A nanobody against an archaeal Pcc1-like subunit

The starting design is a 126-residue nanobody that lies along a strand and across the helices of its target, the KEOPS complex Pcc1-like subunit from a Candidatus Bathyarchaeota archaeon. All structures and outcomes here are computed predictions, untested by experiment.

Target: MVILMVKAEAKITIPFNSSTTLRAVAKAISIDDKNQPSRKASVKTKVEKRTLKVTIKADDIPSLRATFNSHLRLILACMGVIENLKSLR

Starting nanobody: EVQLVESGGGLVQAGDSLRLSCTASGRTGSIYTSAWFRQAPGKEREFVSVIEWGSGSTDYADSVRGRFSISADSAKNTVYLQMNSLKPEDTAVYYCAVLFRTYYRGSNVFDFILHWGQGTQVTVSS

Here is the predicted structure of the unmutated complex.
């Protein structure tokens, strides 16, 4: 008997105008990935040619959606937070 | 194929209101998330607001919370930013960012691609 595992995947492609900002965001996201306590989903982040690529794999759609939404919000926040910290004196 | 057109910027006085629009055209997948960012002279982009189109869930940067309101019209493929009680420090080029979802029928693989608009200038004089 073959059990078909249902897997779900999201691929996020985000272009950046700044390689410095891209690398900073990618680094911040990579740290959070290492601190994920659950194995319901996995996250893999790549930097390719001023593009951030994030791949999320999960066992089901609800887990995929939860992980996707949290990571998208983290990415958006990092793009703004990194800029504000850069101007601190 | 996707084009984003922002409009609604301009020169206004402190205390005034403006509404920005960002309309997606061309052949698109469904819009999943839209956001507004802004860039003041000599600074890099900062986050302003985000909306998830399915749920209507919104979030805002603290500097605009209570003054700005994001909304979406799925029939027009348009996201709006209503900006009330404008201050000189709101002066910036405002950019929309739109995340499109593409879905392959019969699979659980979703592709999301973020697109940026060209920007619209908002200038608030005191």
């Amino acid at each position: 008997m073959v059990i078909l595992m249902v897997k779900a995947e999201a691929k996020i492609t985000i272009p950046f105008n700044s390689s410095t900002t891209l690398r900073a965001v990618a680094k911040a996201i990579s740290i959070d990935d290492k601190n994920q306590p659950s194995r319901k989903a996995s996250v893999k982040t790549k930097v390719e040619k001023r593009t951030l690529k994030v791949t999320i794999k999960a066992d089901d759609i609800p887990s995929l959606r939860a992980t996707f939404n949290s990571h998208l919000r983290l990415i958006l926040a990092c793009m703004g937070v990194i800029e504000n910290l850069k101007s601190l004196r | 194929e996707v084009q984003l057109v922002e409009s609604g910027g301009g020169l206004v006085q402190a205390g005034d209101s403006l509404r920005l629009s960002c309309t997606a055209s061309g052949r698109t997948g469904s819009i999943y998330t839209s956001a507004w960012f802004r860039q003041a002279p000599g600074k890099e982009r900062e986050f302003v607001s985000v909306i998830e189109w399915g749920s209507g869930s919104t979030d805002y940067a603290d500097s605009v919370r209570g003054r700005f309101s994001i909304s979406a019209d799925s029939a027009k493929n348009t996201v709006y930013l209503q900006m009330n009680s404008l201050k000189p420090e709101d002066t910036a080029v405002y950019y929309c960012a739109v995340l499109f979802r593409t879905y392959y029928r019969g699979s659980n693989v979703f592709d999301f691609i973020l697109h940026w608009g060209q920007g619209t200038q908002v200038t608030v004089s005191s």

Numbering is sequential along each chain, with no antibody scheme. The binder's CDR3 pairs with the target's strand: Asn108, Phe110, Phe112 and Leu114 form backbone hydrogen bonds with target Glu9, Lys11 and Thr13. The two phenylalanines also reach the target's helical Ile61, Leu64 and Phe68. Binder Tyr32, Thr33, Phe37, Val50 and Leu99 cover the helix face running from target Phe68 to Met79. Each round makes replacements in the best design so far, called the parent, and is judged against it.

Round 1. With Arg101Tyr in CDR3, the target is predicted to be engaged better than by the parent. Neither side chain touches the target steadily, so the effect is probably indirect. Binder Val109 and Ile113 now meet target Glu9 and Thr13, and binder Glu44 no longer sits near the like charge of target Glu83, although the hydrogen bond from binder Ser57 to target Arg73 disappears. This variant becomes the parent.

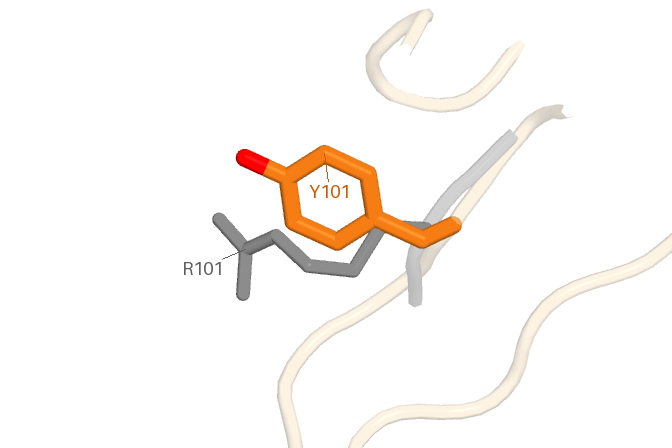
Arg101Tyr, with no target residue near enough to draw; close-ups show the old side chain in gray, the new in orange and target residues in blue. Dashes in these pictures mark polar contacts in a single prediction; the text counts only contacts that most of the models share.

Round 2. According to the prediction, the Tyr32Ile variant binds far worse than the parent. This CDR1 tyrosine lies against target Phe68 and Leu72 and hydrogen-bonds to Asn69. Isoleucine keeps only the Phe68 contact. Those losses may contribute, but the cause could equally be a poor fit of the branched side chain. The parent stays.

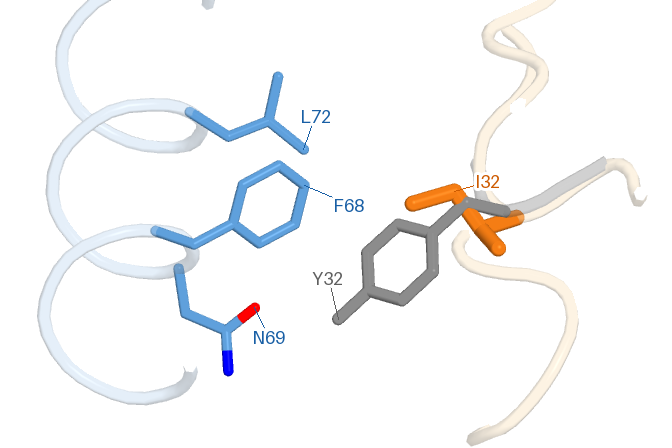
Tyr32Ile beside target Phe68, Asn69 and Leu72.

Round 3. After Ser57Asp in CDR2, the binder is expected to bind about as before. Neither residue holds a steady contact with the target, so the added negative charge apparently has little to act on. Serine is kept.

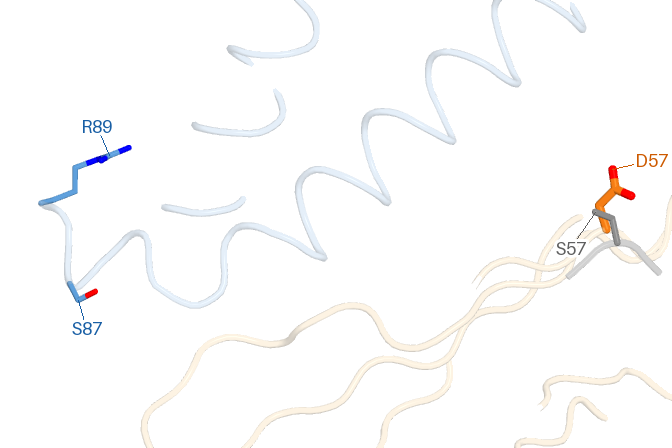
Ser57Asp with target Ser87 and Arg89.

Round 4. With Phe110Asn in CDR3, predicted engagement is far worse than the parent's. The phenylalanine rests against target Ile61 and Leu64 while its backbone pairs with Glu9 and Lys11. The variant cannot be placed reliably on the target. A small polar amide is plausibly a poor match for this nonpolar patch, and it is dropped.

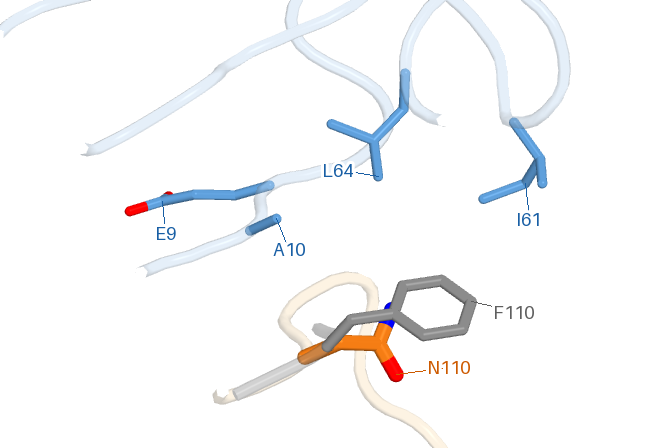
Phe110Asn with target Glu9, Ala10, Ile61 and Leu64.

Round 5. The variant combining Phe112Trp and Leu114Val is predicted to bind far worse than the parent. In the parent's paired strand, Phe112 sits among target Ala10, Ile12 and Phe68, and Leu114 meets Ile14. With one side chain enlarged and the other shortened, no dependable binding arrangement emerges. The blame cannot be divided, and neither replacement is kept.

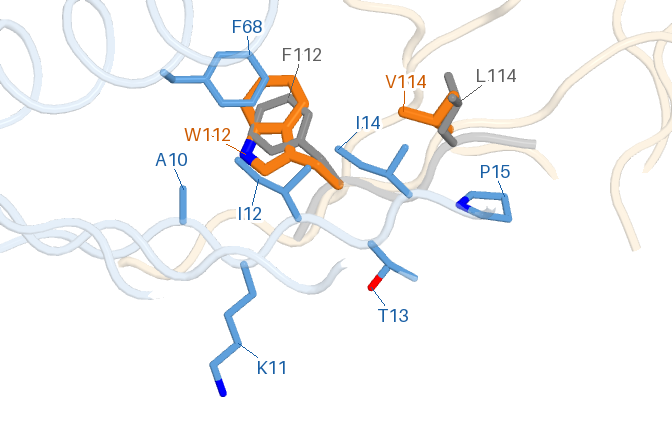
Phe112Trp and Leu114Val along target Ala10 to Pro15, with Phe68.

Round 6. After Phe110Ile, the binder is expected to bind much more loosely. The backbone bonds to target Glu9 and Lys11 survive, but isoleucine reaches neither Ile61 nor Leu64. New framework contacts with target Asn17 and Ser18 do not compensate. In this parent, nonpolar character alone seems insufficient without the ring's reach, and Phe110 stays.

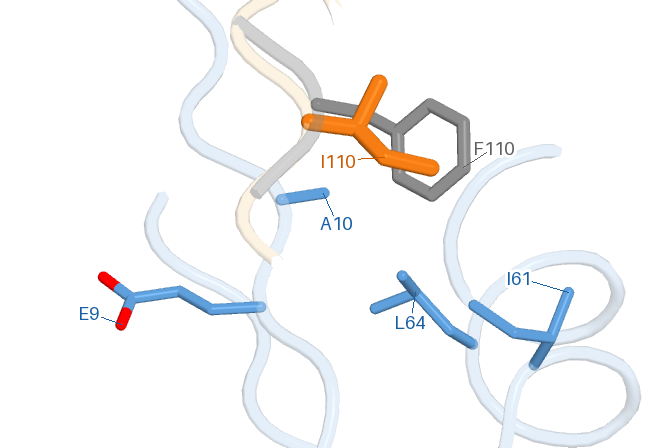
Phe110Ile with target Glu9, Ala10, Ile61 and Leu64.

Round 7. With Leu114Asn in place, the target is engaged worse in the model than by the parent. Asparagine keeps both the backbone bond to target Thr13 and the contact with Ile14, though neighboring binder Ile113 loses touch with Thr13. The likely cost is a polar amide set against the hydrocarbon of Ile14. Leucine is retained.

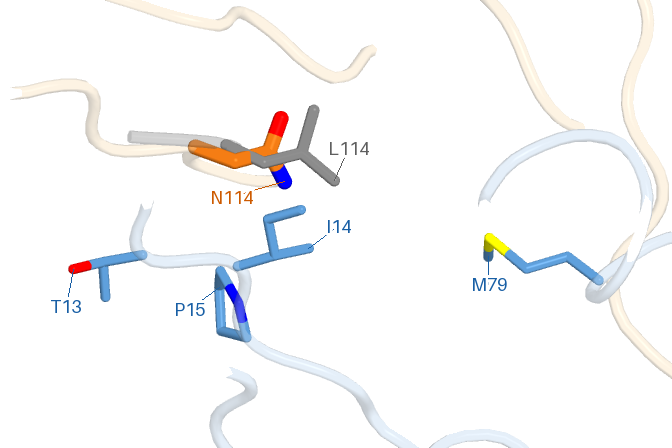
Leu114Asn with target Thr13, Ile14, Pro15 and Met79.

Round 8. According to the prediction, the variant with Asp59Asn and Phe112Val binds worse than the parent. Position 59, in CDR2, has no steady target contact in either form. Val112 preserves the backbone pairing and still meets target Ile12 and Phe68, but loses Ala10. A less completely filled pocket is a reasonable explanation, though the pair does not prove it. Both are set aside.

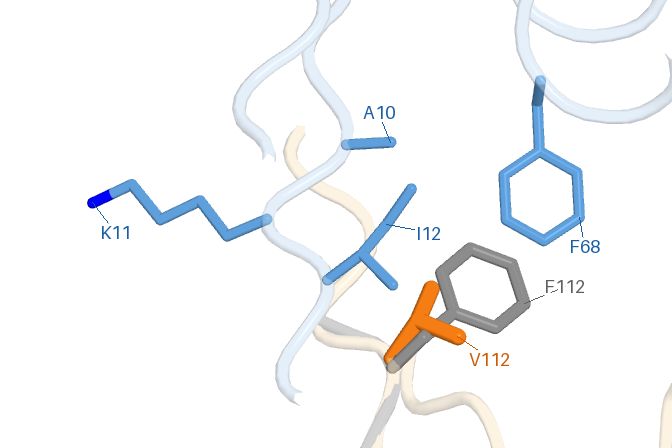
Phe112Val with target Ala10, Lys11, Ile12 and Phe68.

Round 9. After Phe110Arg, predicted binding is much looser, and the model finds no trustworthy placement for the binder. Arginine is long enough to stand in for the ring, but it would bring a charge to target Ile61 and Leu64, which offer it no partner. The parent is unchanged.

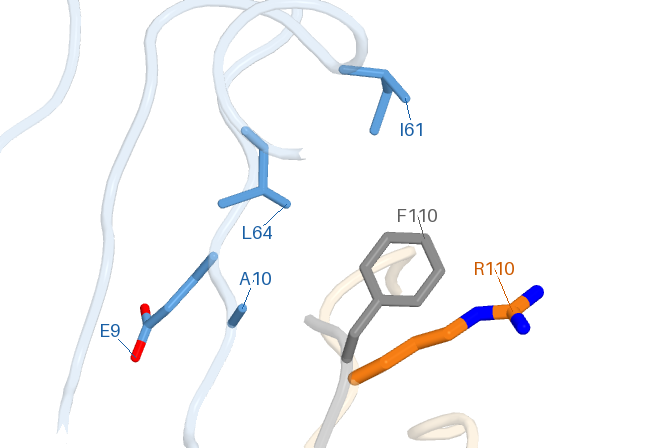
Phe110Arg, laid onto the parent's pose, with target Glu9, Ala10, Ile61 and Leu64.

Round 10. With Asn108Lys and Phe110Gly in place, modelled engagement is far worse than the parent's. Asn108 hydrogen-bonds to the backbone of target Lys7 and Glu9 and touches Ala8, whereas lysine only grazes Glu9. Gly110 keeps its backbone bonds but has no side chain for target Ile61 and Leu64. The binder shifts position. Either loss could be responsible, and neither replacement is kept.

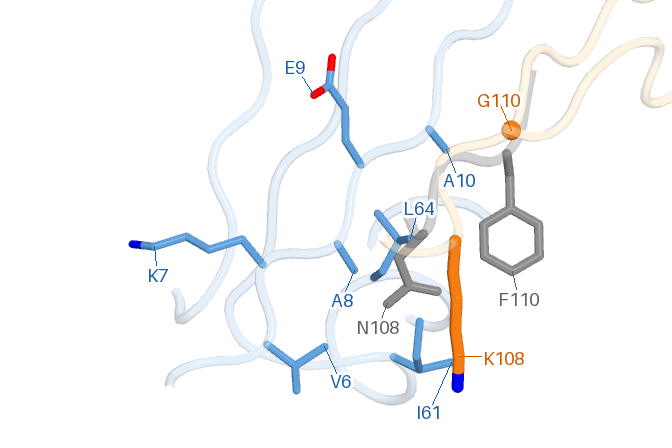
Asn108Lys and Phe110Gly with target Val6 to Ala10, Ile61 and Leu64.

Round 11. The variant with Tyr32Ser and Ser57Gln is predicted to bind about as well as the parent, which stays. Ser32 gives up the tyrosine's contacts with target Phe68, Asn69 and Leu72, and Gln57 makes no steady ones. Unless glutamine compensates indirectly, the tyrosine is dispensable here. The penalty in round 2 therefore seems to reflect something about isoleucine that the contacts do not reveal.

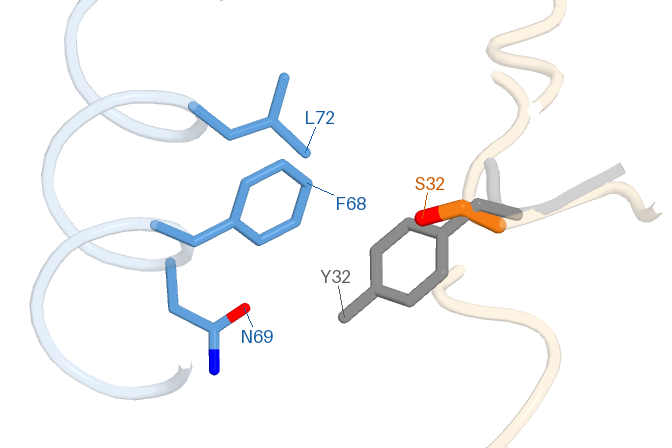
Tyr32Ser beside target Phe68, Asn69 and Leu72.

Round 12. After Leu114Gly, the binder is expected to bind far more loosely. Glycine loses both the Ile14 contact and the backbone bond to Thr13, only brushing target Thr13 and Met79. Since asparagine kept both and cost less, a side chain here probably helps hold the strand in place, with nonpolar leucine doing it best. Leu114 stays.

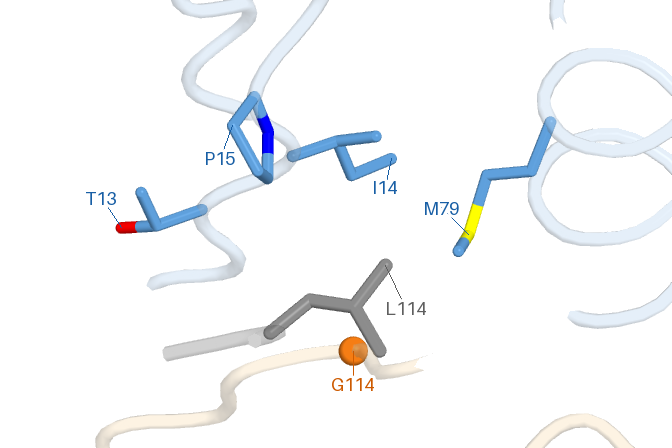
Leu114Gly with target Thr13, Ile14, Pro15 and Met79.

Round 13. With Ile31Pro and Val109Thr in place, the target is predicted to be engaged better than by the parent. Threonine resembles valine in shape but carries a hydroxyl; it keeps the contact with target Glu9, adds a hydrogen bond to it and also meets Lys11. Position 31 makes no steady contact, though proline may stiffen CDR1. Either could supply the gain, and both pass into the new parent.

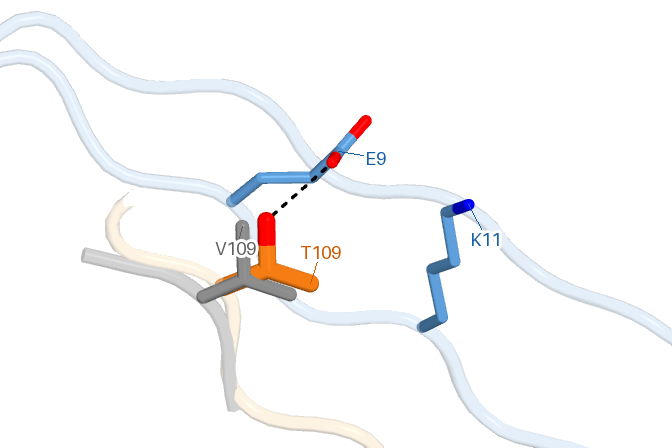
Val109Thr with target Glu9 and Lys11.

Round 14. According to the prediction, the variant with Thr33Ile and Asp111Glu binds better than the parent. Position 33, in CDR1, trades target Leu72 for Leu85, a suitable nonpolar partner for isoleucine. Position 111, in CDR3, only skims target Lys11 in either form. The pose changes: binder Tyr32 hydrogen-bonds to target Ser87 instead of Asn69, binder Phe47 and Val50 meet target Ile82 and Val81, and binder Phe37 leaves target Met79 and Gly80. The benefit may come from this fit against the target's C-terminal loop, but cannot be assigned to one replacement. Both are carried forward.

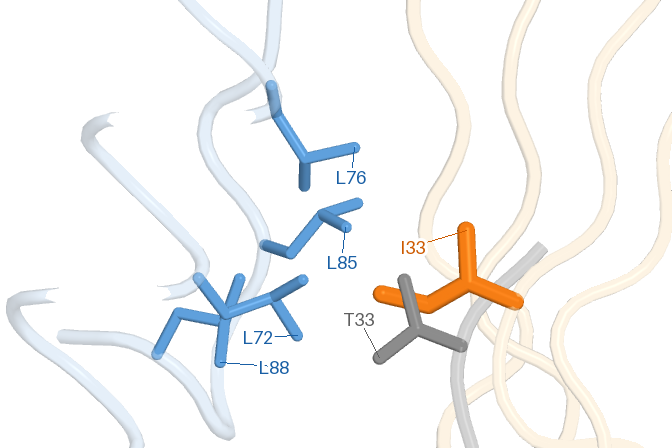
Thr33Ile with target Leu72, Leu76, Leu85 and Leu88.

Round 15. After Leu99Tyr in CDR3, predicted binding is far looser. Tyrosine keeps leucine's contact with target Leu72 and extends to Ile14. However, binder Ile33 and Glu52 lose target Leu85, and binder Tyr32 returns from target Ser87 to Asn69. The bulkier ring seems to disturb the fit gained in round 14, so leucine remains.

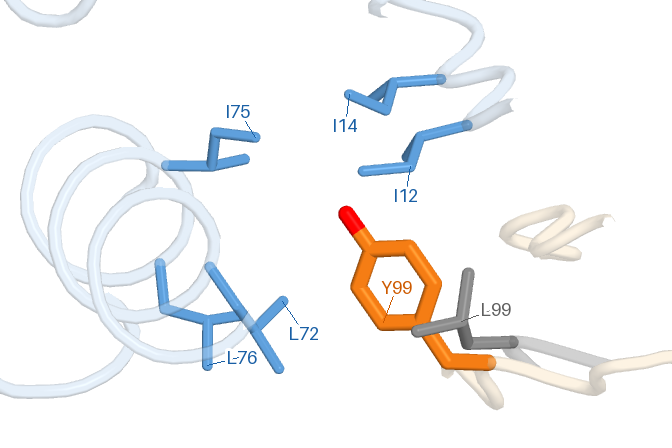
Leu99Tyr with target Ile12, Ile14, Leu72, Ile75 and Leu76.

Round 16. With Phe110Ile made in the present parent, predicted engagement is about the same. The backbone pairing holds, and isoleucine touches target Ala10 in place of Leu64. The same replacement was very costly in round 6. The ring may matter less now that it no longer reaches target Ile61 and the binder has more support elsewhere. Phe110 is kept.

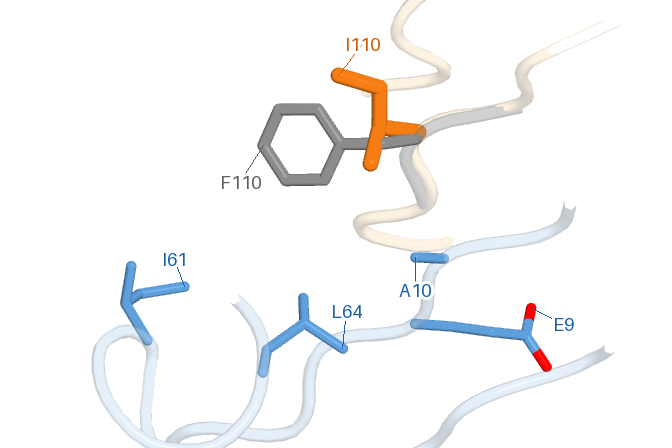
Phe110Ile in the present parent, with target Glu9, Ala10, Ile61 and Leu64.

Round 17. According to the prediction, the Thr109Ile variant binds about as well as the parent, which stays. Isoleucine still lies against target Glu9 and Lys11 but cannot hydrogen-bond to Glu9. That bond thus appears unnecessary, which cautions against crediting it with the gain in round 13.

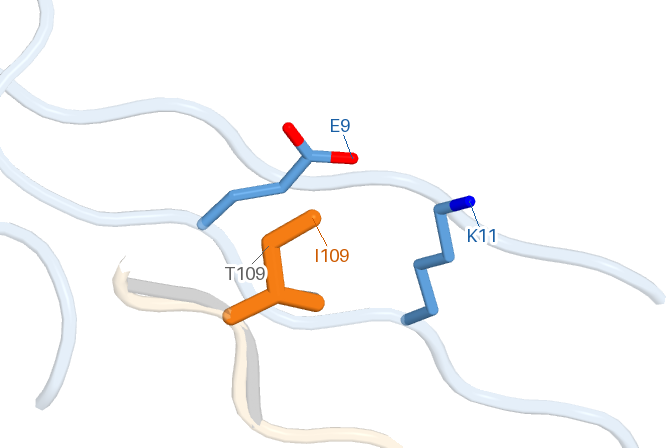
Thr109Ile with target Glu9 and Lys11.

Round 18. After Asn108Asp and Phe112Trp, the binder is expected to bind more loosely. Aspartate keeps the backbone bond to target Glu9 but loses the Ala8 contact and the hydrogen bond to the Lys7 backbone, perhaps because it lacks asparagine's donor group. Trp112 retains the strand pairing and the contact with target Phe68, gaining nothing from its size. The contacts point toward position 108 without isolating it, and both replacements are dropped.

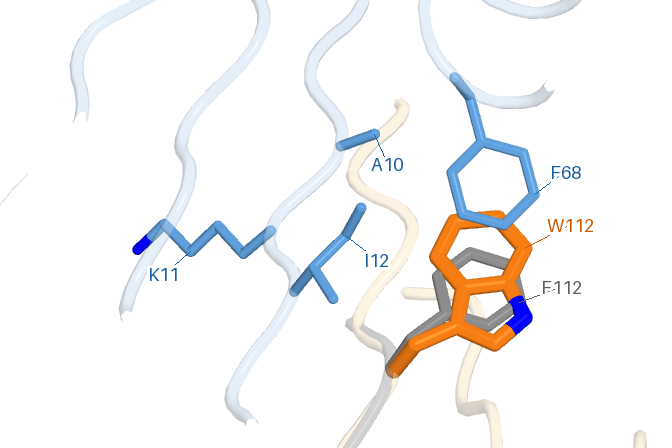
Phe112Trp with target Ala10, Lys11, Ile12 and Phe68.

Round 19. With Ser57Lys and Ile113Thr in place, the target is predicted to be engaged worse than by the parent. Ser57 only brushes target Leu85 and Lys86, while lysine lies against Ser87. Thr113 keeps isoleucine's contact with target Thr13. Binder Ile33 and Glu52 lose target Leu85, and binder Tyr32 loses its bond to Ser87. Lysine may crowd this region, although threonine could share the cost. The parent stands.

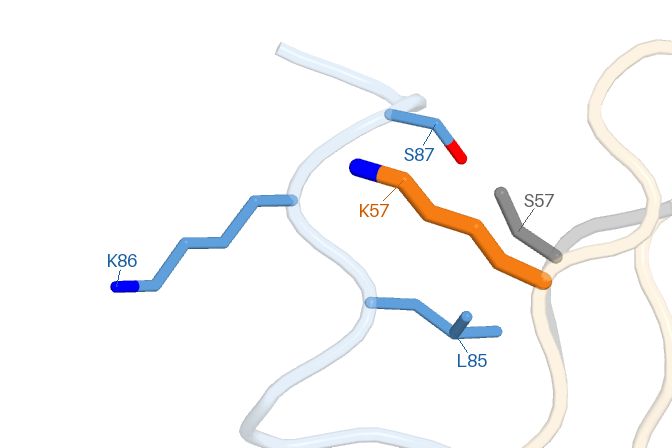
Ser57Lys with target Leu85, Lys86 and Ser87.

The best design overall is that of round 14, carrying Ile31Pro, Thr33Ile, Arg101Tyr, Val109Thr and Asp111Glu. Its interface is modelled with confidence, and it is predicted to bind far better than the starting design.

Final nanobody: EVQLVESGGGLVQAGDSLRLSCTASGRTGSPYISAWFRQAPGKEREFVSVIEWGSGSTDYADSVRGRFSISADSAKNTVYLQMNSLKPEDTAVYYCAVLFYTYYRGSNTFEFILHWGQGTQVTVSS

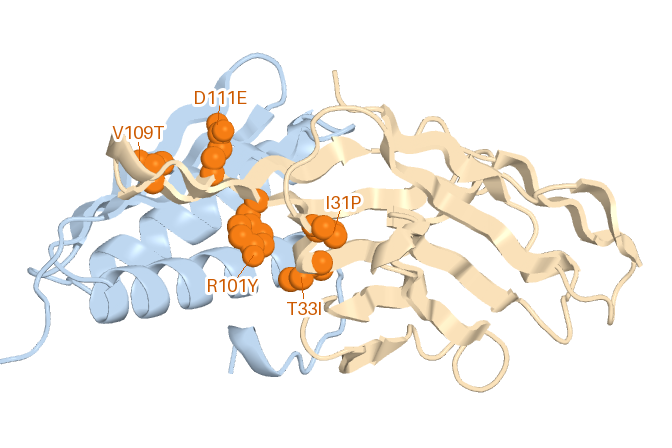
The final complex, with the target in pale blue, the binder in pale orange and the side chains that differ from the start as orange spheres.

For this target, the predictions favor a CDR3 that pairs with the strand at Glu9, Lys11 and Thr13 and backs that pairing with nonpolar side chains. Binder position 110 is safest as phenylalanine, facing target Leu64; isoleucine is tolerated only in the later design. Leucine suits position 114, against target Ile14. Phe112, against target Phe68, and Asn108, bonded to the target's Lys7 backbone, are worth keeping, though their replacements were tested only in pairs. Position 109 accepts threonine or isoleucine.

The predictions also favor a second contact area, spanning target Gly80 to Ser87. There, nonpolar binder Ile33, Phe47 and Val50 meet target Leu85, Ile82 and Val81, while binder Tyr32, Glu52 and Asp59 supply hydrogen bonds. A moderately sized leucine at binder position 99, against target Leu72, is compatible with this fit. The choices to avoid are polar or charged residues at 110, asparagine or glycine at 114, a bulky tyrosine at 99 and, at least in the earlier pose, isoleucine at 32.